Engineer: The target is a DUF6318 domain-containing protein from Geodermatophilaceae: MTRRWSLRLLACLGAGALVLTGCSEKQEASDALPSSSSAAPTEDELPPLGPEDMPMPEEARTQDAAGAEAFVRYYIDLINRTSTVMDAKPLRDLSDGCRDCDRIATNTEADGAAGHSYRGGEIEIASFPAPLLKESTASIALRINQAPLSVVDAAGQSIDGGSDAYTDLPAGIGLAWDASRSTWLMTDFTVG

The starting binder is a nanobody: QVQLVESGGGMVQPGGSLRLSCAASGFHFSRFPMSWVRRAPGKGPEWVSYIYSGGGITSYADSVEGRFTISRDNAKNTLYLQMNSLKPEDTALYYCARWGHPLSPVLDYWGQGTQVTVSS

Computed backbone of the complex, before any changes:
């Protein structure tokens, strides 16, 4: 059926230059399958994900434990990014049914609309045990720390609504693989 | 120091209503998003409802949506949960809880809870 391919066919048309391989010894058979078994083979074709100033790393684009870990670290970096950008769209784009992700995004959007922004509040991972993988999902039980956060108004003045540091908090992470975009999505992010 | 004190629980028949209150002190209540969380006998905690620090933006667990309404009065430092059309499965200890800040889904302070019992 795939007839359309032919387009260019056309030329093939018999032009001796069909030297175009078909005829010749495109015999590279000896290199026949230097198997590019690494994830690299599709990297050139993958559309970029994440905001332009913090694109998703290729390491997060694999359906395995290493990719799951890289994705979680990246998602936490996106949460931390909101302290300087007040843009929650990536948190929504890279989650699916994650109630707490949506809540963080909504808070960021509402505070941004009120002219507020954040200072501090960086989350760092204190321990990252191996993910529990299933066919298309992953679960991880992290420990995290979080720096003190201040909320500032449009004039840059600190206002109450922030917090002291948190240390060694348990965080449960759920992930699902999205084959159509070749990325993980956050499905659960529960702290405590 | 942060304090959250729930009240308004009690025993009620199926189909009845209750209104829970949570008095907040020791922090600027209007700056923090709040939630109700419940713990039924023999079960772990279940999130019930969320309200943004300024009010007006809310969400609910599927099991209570349409029956429960979260609200807040920032001038009185009080969080509310109006519970209508109560069912036996709503029987639980209900906690008022504060979100630590906008960037993390951690509930950092909890009240002692108020018991709601729905039975005939």

How does it sit?

Analyst: Its CDR3 lays W99 against target R103 and P102 against N107 and Y118, while H101, L103, P105 and V106 cover a largely hydrophobic surface including target L149, Y166, L169 and V191. In CDR2, Y50 and Y52 hydrogen-bond to target N107 and D111. CDR1 meets the target loop around D160. Numbering is sequential along each chain, not by an antibody scheme. Every structure and effect here comes from computer modelling of the interface, not from measurement.

Engineer: With the start as incumbent, how would a variant carrying W99Q and H101L fare?

Analyst: Far worse, by prediction. In the incumbent's CDR3, W99 rests on target R103, and H101 hydrogen-bonds to Q146 while touching L149 and S163. The variant cannot be placed reliably. Losing both rings may remove needed support, but neither mutation can be blamed alone.

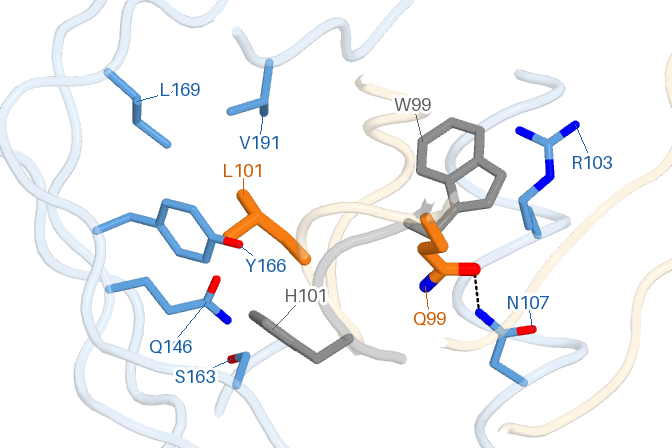
Binder H101L and W99Q near target R103 and Q146, with old side chains gray, new ones orange and target residues blue. Here and below, any dashes link polar atoms that lie close in one sampled model; the text goes by what most predictions agree on, which may be fewer bonds.

Engineer: Do R31P and P102F make a stronger binder or a weaker one?

Analyst: A much weaker one is predicted. Binder R31 in CDR1 touches target I159 and bonds to the D160 backbone, while P102 fits against N107 and Y118. No dependable pose emerges afterwards. Proline cannot donate that bond and phenylalanine may be too bulky, though both explanations are inferences.

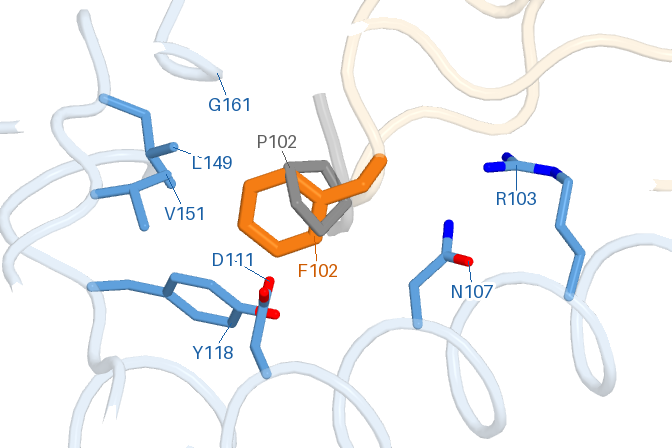
Binder P102F with target N107, Y118 and L149.

Engineer: What does P105L do to complex formation?

Analyst: It is predicted to favour it, and this variant becomes the incumbent. Proline at this CDR3 position reaches only target V191, whereas leucine also reaches I104 and F189, plausibly filling a hydrophobic patch more fully. The backbone of binder L103 gains a hydrogen bond to target Q146, although F32 loses contact with target G161.

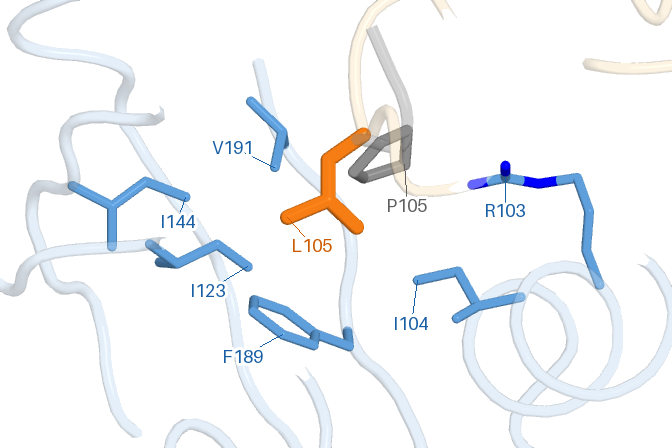
Binder P105L near target I104, F189 and V191, with the old binder laid onto the new pose.

Engineer: Were the binder to carry P33S, how would it compare?

Analyst: Likely better, so S33 is carried forward. Either residue only grazes target N107, so direct contact does not explain the gain. Serine may let CDR1 settle differently: neighbouring F32 regains target G161. Binder L105 also picks up target D100.

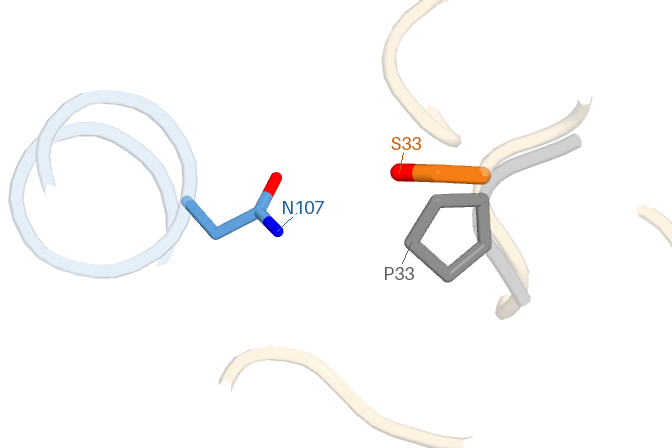
Binder P33S beside target N107.

Engineer: Is a variant with S104T and Y109W stronger or weaker?

Analyst: Stronger in the prediction, and both CDR3 mutations join the incumbent. T104 keeps serine's backbone hydrogen bond to target R103 and adds a bond to Q146, while binder L105 loses target I104. Neither aromatic residue at binder position 109 holds a steady contact. The added bond is a plausible cause, but this pairing does not separate the mutations.

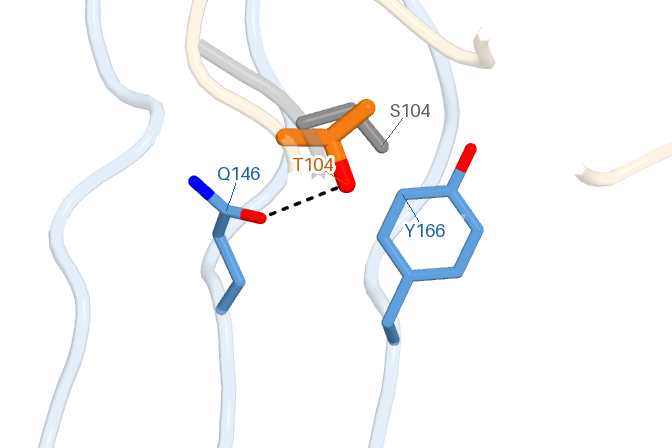
Binder S104T with target Q146 and Y166.

Engineer: How do I57R and H101L affect complex formation?

Analyst: It is predicted to be strongly disfavoured. In the incumbent, I57 of CDR2 lies against target T106, and H101 against L149 and G162. One mutation puts a long, charged side chain at a nonpolar contact, and the other removes a polar ring. Without a trustworthy pose, their shares are unclear.

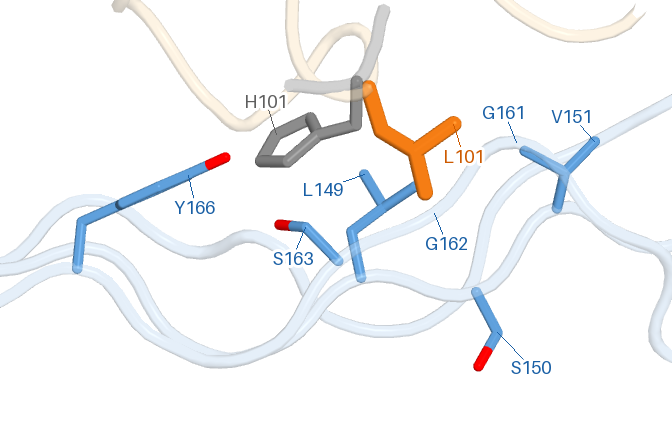
Binder H101L near target L149 and G162, with the variant laid onto the earlier design's pose.

Engineer: How would T104Q fare against the incumbent?

Analyst: Likely far worse. Glutamine keeps the backbone bond to target R103, but its side chain bonds to N107 instead of Q146. Binder L103 also loses its bond to Q146, and P102 no longer nestles against N107. The longer side chain seems to make its new contacts at its neighbours' expense.

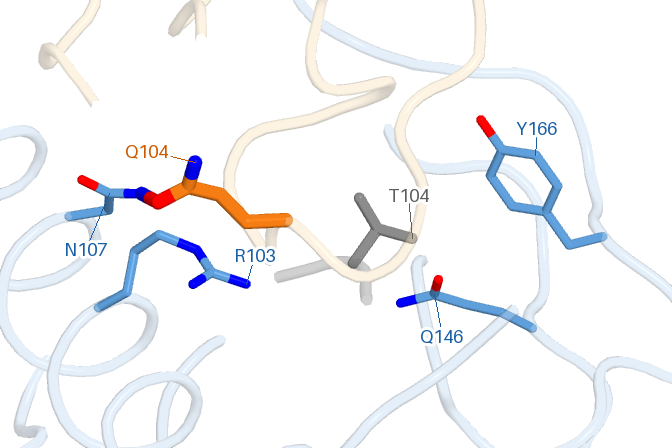
Binder T104Q among target R103, N107 and Q146.

Engineer: Which describes H28F, stronger or weaker?

Analyst: Neither; it is predicted to bind about equally, and H28 stays. Histidine in CDR1 both touches and hydrogen-bonds to target D160. Phenylalanine keeps only the packing, which suggests that this bond adds little.

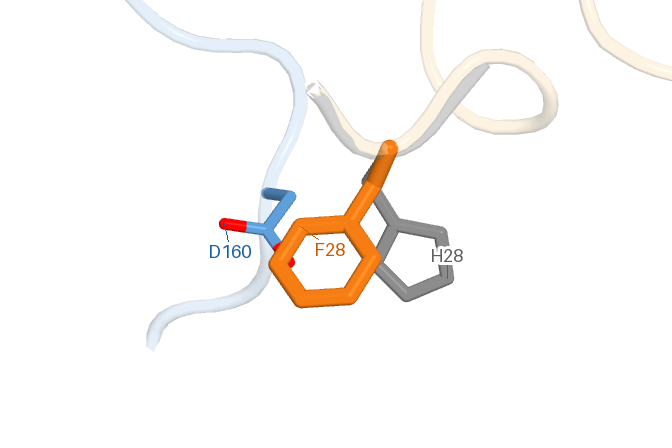
Binder H28F beside target D160.

Engineer: What is expected of complex formation with W99E?

Analyst: It should be strongly disfavoured. Glutamate replaces tryptophan's packing against target R103 with a salt bridge, and binder P102 loses its hold on target N107. A broad aromatic face probably suits this arginine and supports CDR3 better than a charge that must shed water to pair with it.

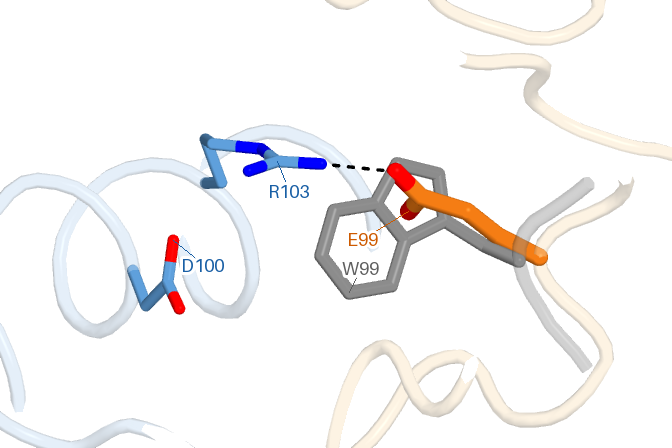
Binder W99E with target D100 and R103.

Engineer: Suppose the binder carries R31T and P102I. How does it do?

Analyst: Likely far worse. T31 still touches target D160 and adds I159. I102, however, keeps only target Y118, giving up proline's contacts with N107 and V151 and the backbone bond to N107. That points toward position 102, without clearing R31T.

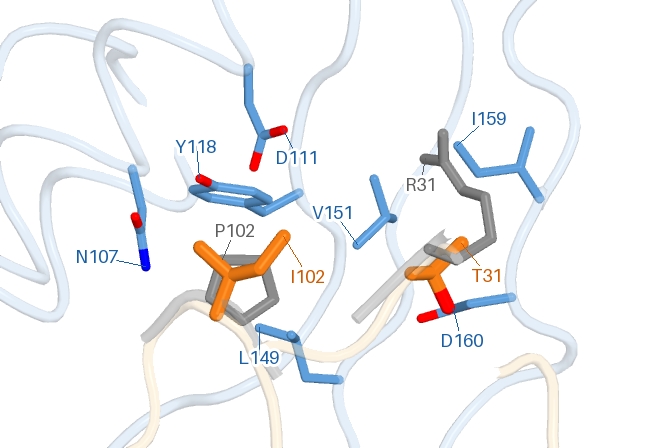
Binder P102I and R31T with target N107, Y118, I159 and D160.

Engineer: Do F32L and S33N strengthen or weaken binding?

Analyst: They are predicted to weaken it greatly. Leucine loses the contact that binder F32 makes with target G161, while N33, like serine, only brushes N107. Binder P102 also lets go of N107, so these CDR1 mutations may together disturb the seating of CDR3.

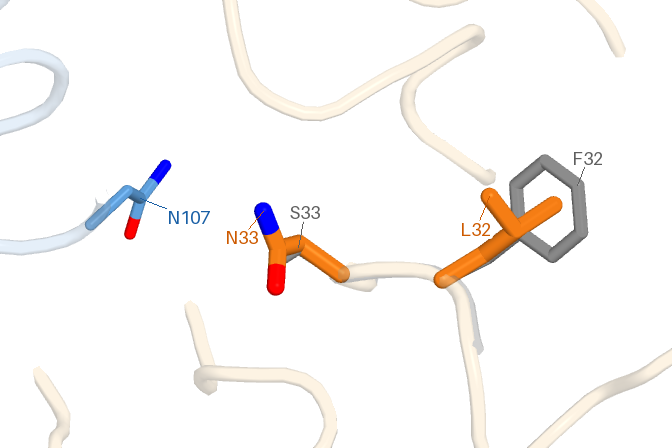
Binder F32L and S33N near target N107, with the old binder laid onto the new pose.

Engineer: What does V106W mean for complex formation?

Analyst: The prediction strongly disfavours it. Valine in CDR3 sits against target Y166 and L169, and tryptophan adds Q146 and V191. Yet binder L103 and T104 both lose their hydrogen bonds to Q146. The large ring appears to crowd a polar arrangement worth more than the extra packing.

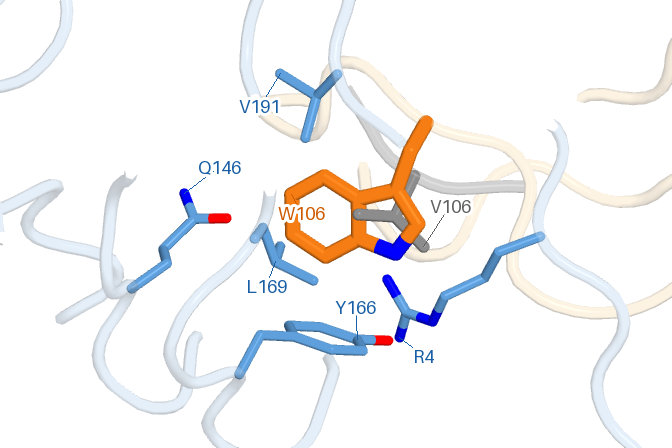
Binder V106W among target Q146, Y166, L169 and V191.

Engineer: How would F32L fare together with P102G?

Analyst: Likely far worse than the incumbent. Here L32 retains target G161, but glycine only skims the site that proline fills at target N107 and Y118. Binder Y52 also loses its bond to target D111. An emptier site and a looser CDR3 could explain it, though neither mutation is isolated.

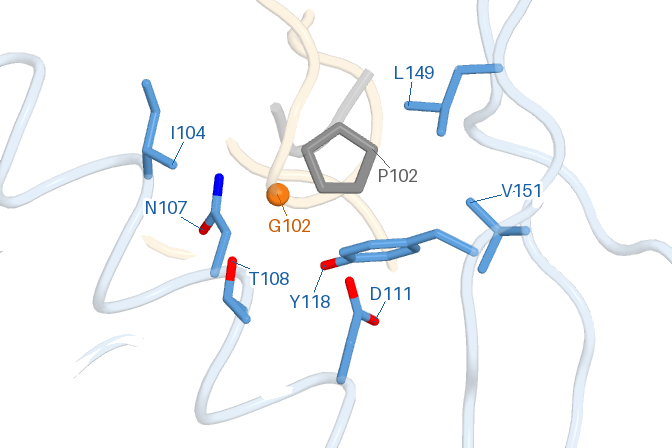
Binder P102G with target N107, D111, Y118 and V151.

Engineer: Is the variant with I57L and V106I a stronger or weaker binder?

Analyst: A much weaker one, as computed. L57 still meets target T106, and I106 keeps Y166 and L169 while adding V191. The contacts do not explain so large a loss from two conservative mutations.

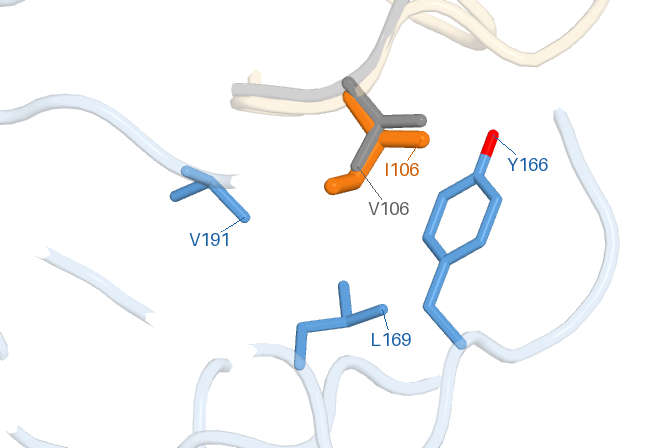
Binder V106I against target Y166, L169 and V191.

Engineer: How does P102N alone affect complex formation?

Analyst: It is predicted to be strongly disfavoured. Asparagine preserves the packing and backbone bond at target N107 and adds a bond to D111, but abandons Y118 and V151. This suggests that proline's compact nonpolar ring, and perhaps its rigidity, matter more than another polar contact.

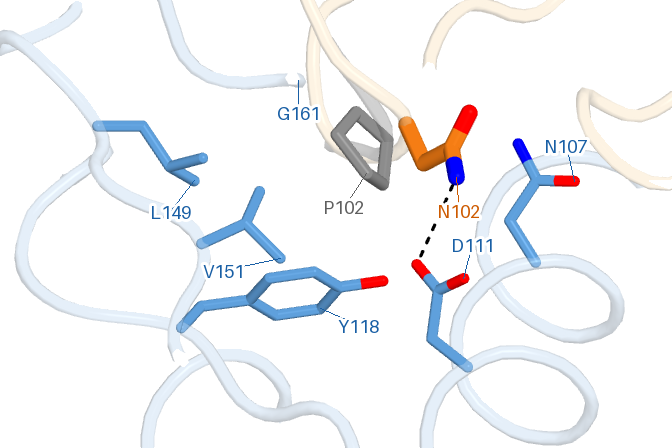
Binder P102N among target N107, D111, Y118 and V151.

Engineer: Were the binder to carry L103D, how would it fare?

Analyst: Likely far worse. This CDR3 leucine lies against target T82, Y118 and L149, with its backbone bonded to Q146. Aspartate still bonds to Q146 and touches L149, but loses the other two. Putting a charge on this largely nonpolar surface is probably costly too.

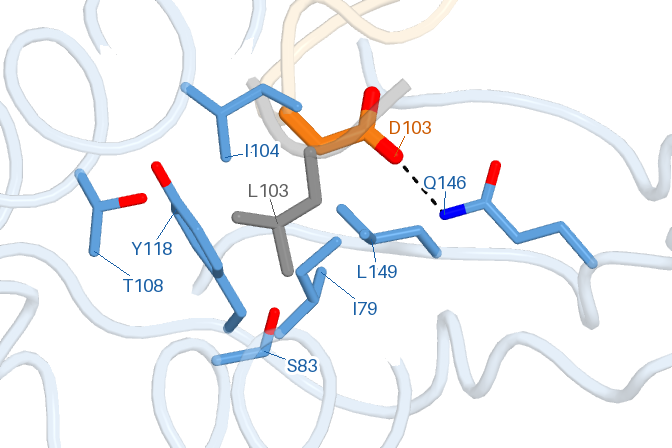
Binder L103D with target Y118, Q146 and L149.

Engineer: Does T104G give a stronger binder or a weaker one?

Analyst: A weaker one is expected. Glycine keeps the backbone bond to target R103 but has no hydroxyl for Q146, which supports a role for threonine's side chain. The loss is milder than with glutamine, perhaps because glycine intrudes on nothing.

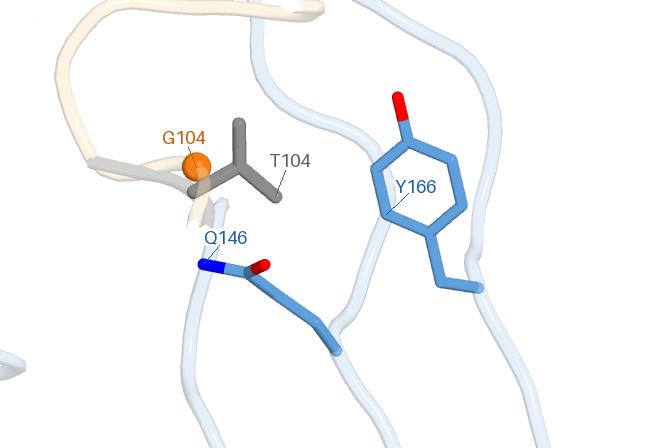
Binder T104G near target Q146 and Y166.

Engineer: What does S33P do to complex formation?

Analyst: It is predicted to disfavour it strongly. Both residues make only glancing contact with target N107, but with proline restored, binder T104 loses its bond to target Q146. As with P33S, the effect seems indirect, possibly passing through loop shape.

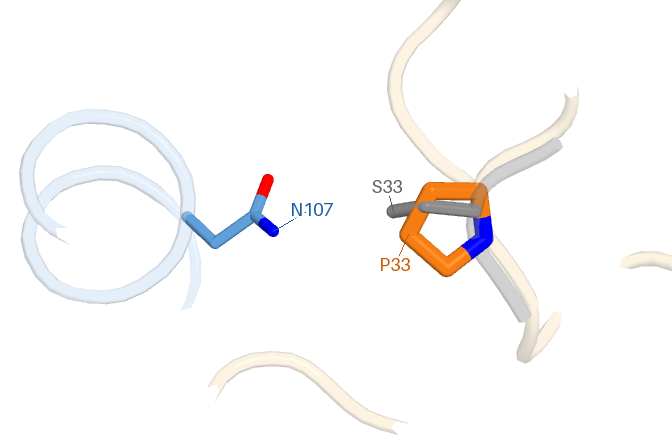
Binder S33P beside target N107.

Engineer: Which design is best overall?

Analyst: The incumbent carrying P33S, S104T, P105L and Y109W, which is predicted to bind far better than the start and has a confidently modelled interface.

Its sequence is: QVQLVESGGGMVQPGGSLRLSCAASGFHFSRFSMSWVRRAPGKGPEWVSYIYSGGGITSYADSVEGRFTISRDNAKNTLYLQMNSLKPEDTALYYCARWGHPLTLVLDWWGQGTQVTVSS

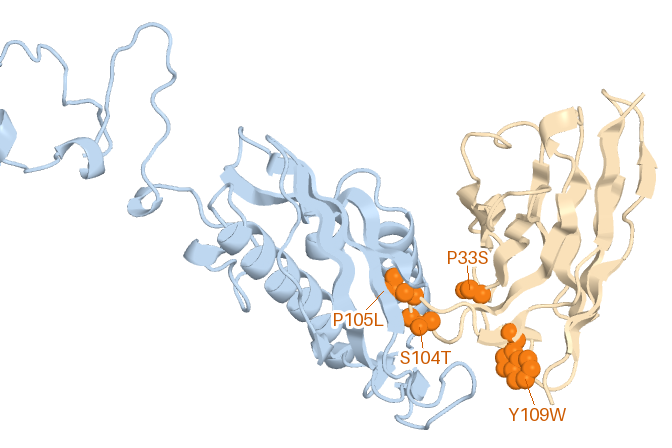
The whole final complex, with the target pale blue, the binder pale orange and side chains that differ from the start as orange spheres.

Engineer: What does this target want from a binder?

Analyst: The predictions favour a closely fitted CDR3. They prefer aromatic W99 against target R103, compact P102 against N107, Y118 and V151, and hydrophobic L103 against T82, Y118 and L149. Small, polar T104 bonds to target Q146, L105 reaches F189 and V191, and modestly sized V106 meets Y166 and L169.

Around that core, binder Y50 and Y52 bond to target N107 and D111, and framework W47 and D62 meet R99, although no variant tests them. In CDR1, serine is favoured over proline at 33, and position 28 accepts histidine or phenylalanine. Binder R31, F32, I57 and H101 change only in pairs that fare poorly, so keeping them is prudent, though their individual worth is uncertain.

The predictions argue against acidic residues at binder positions 99 and 103, replacing P102, glutamine or glycine at 104, and tryptophan at 106. Added contacts tend not to pay when they displace nonpolar packing or the hydrogen bonds to target Q146.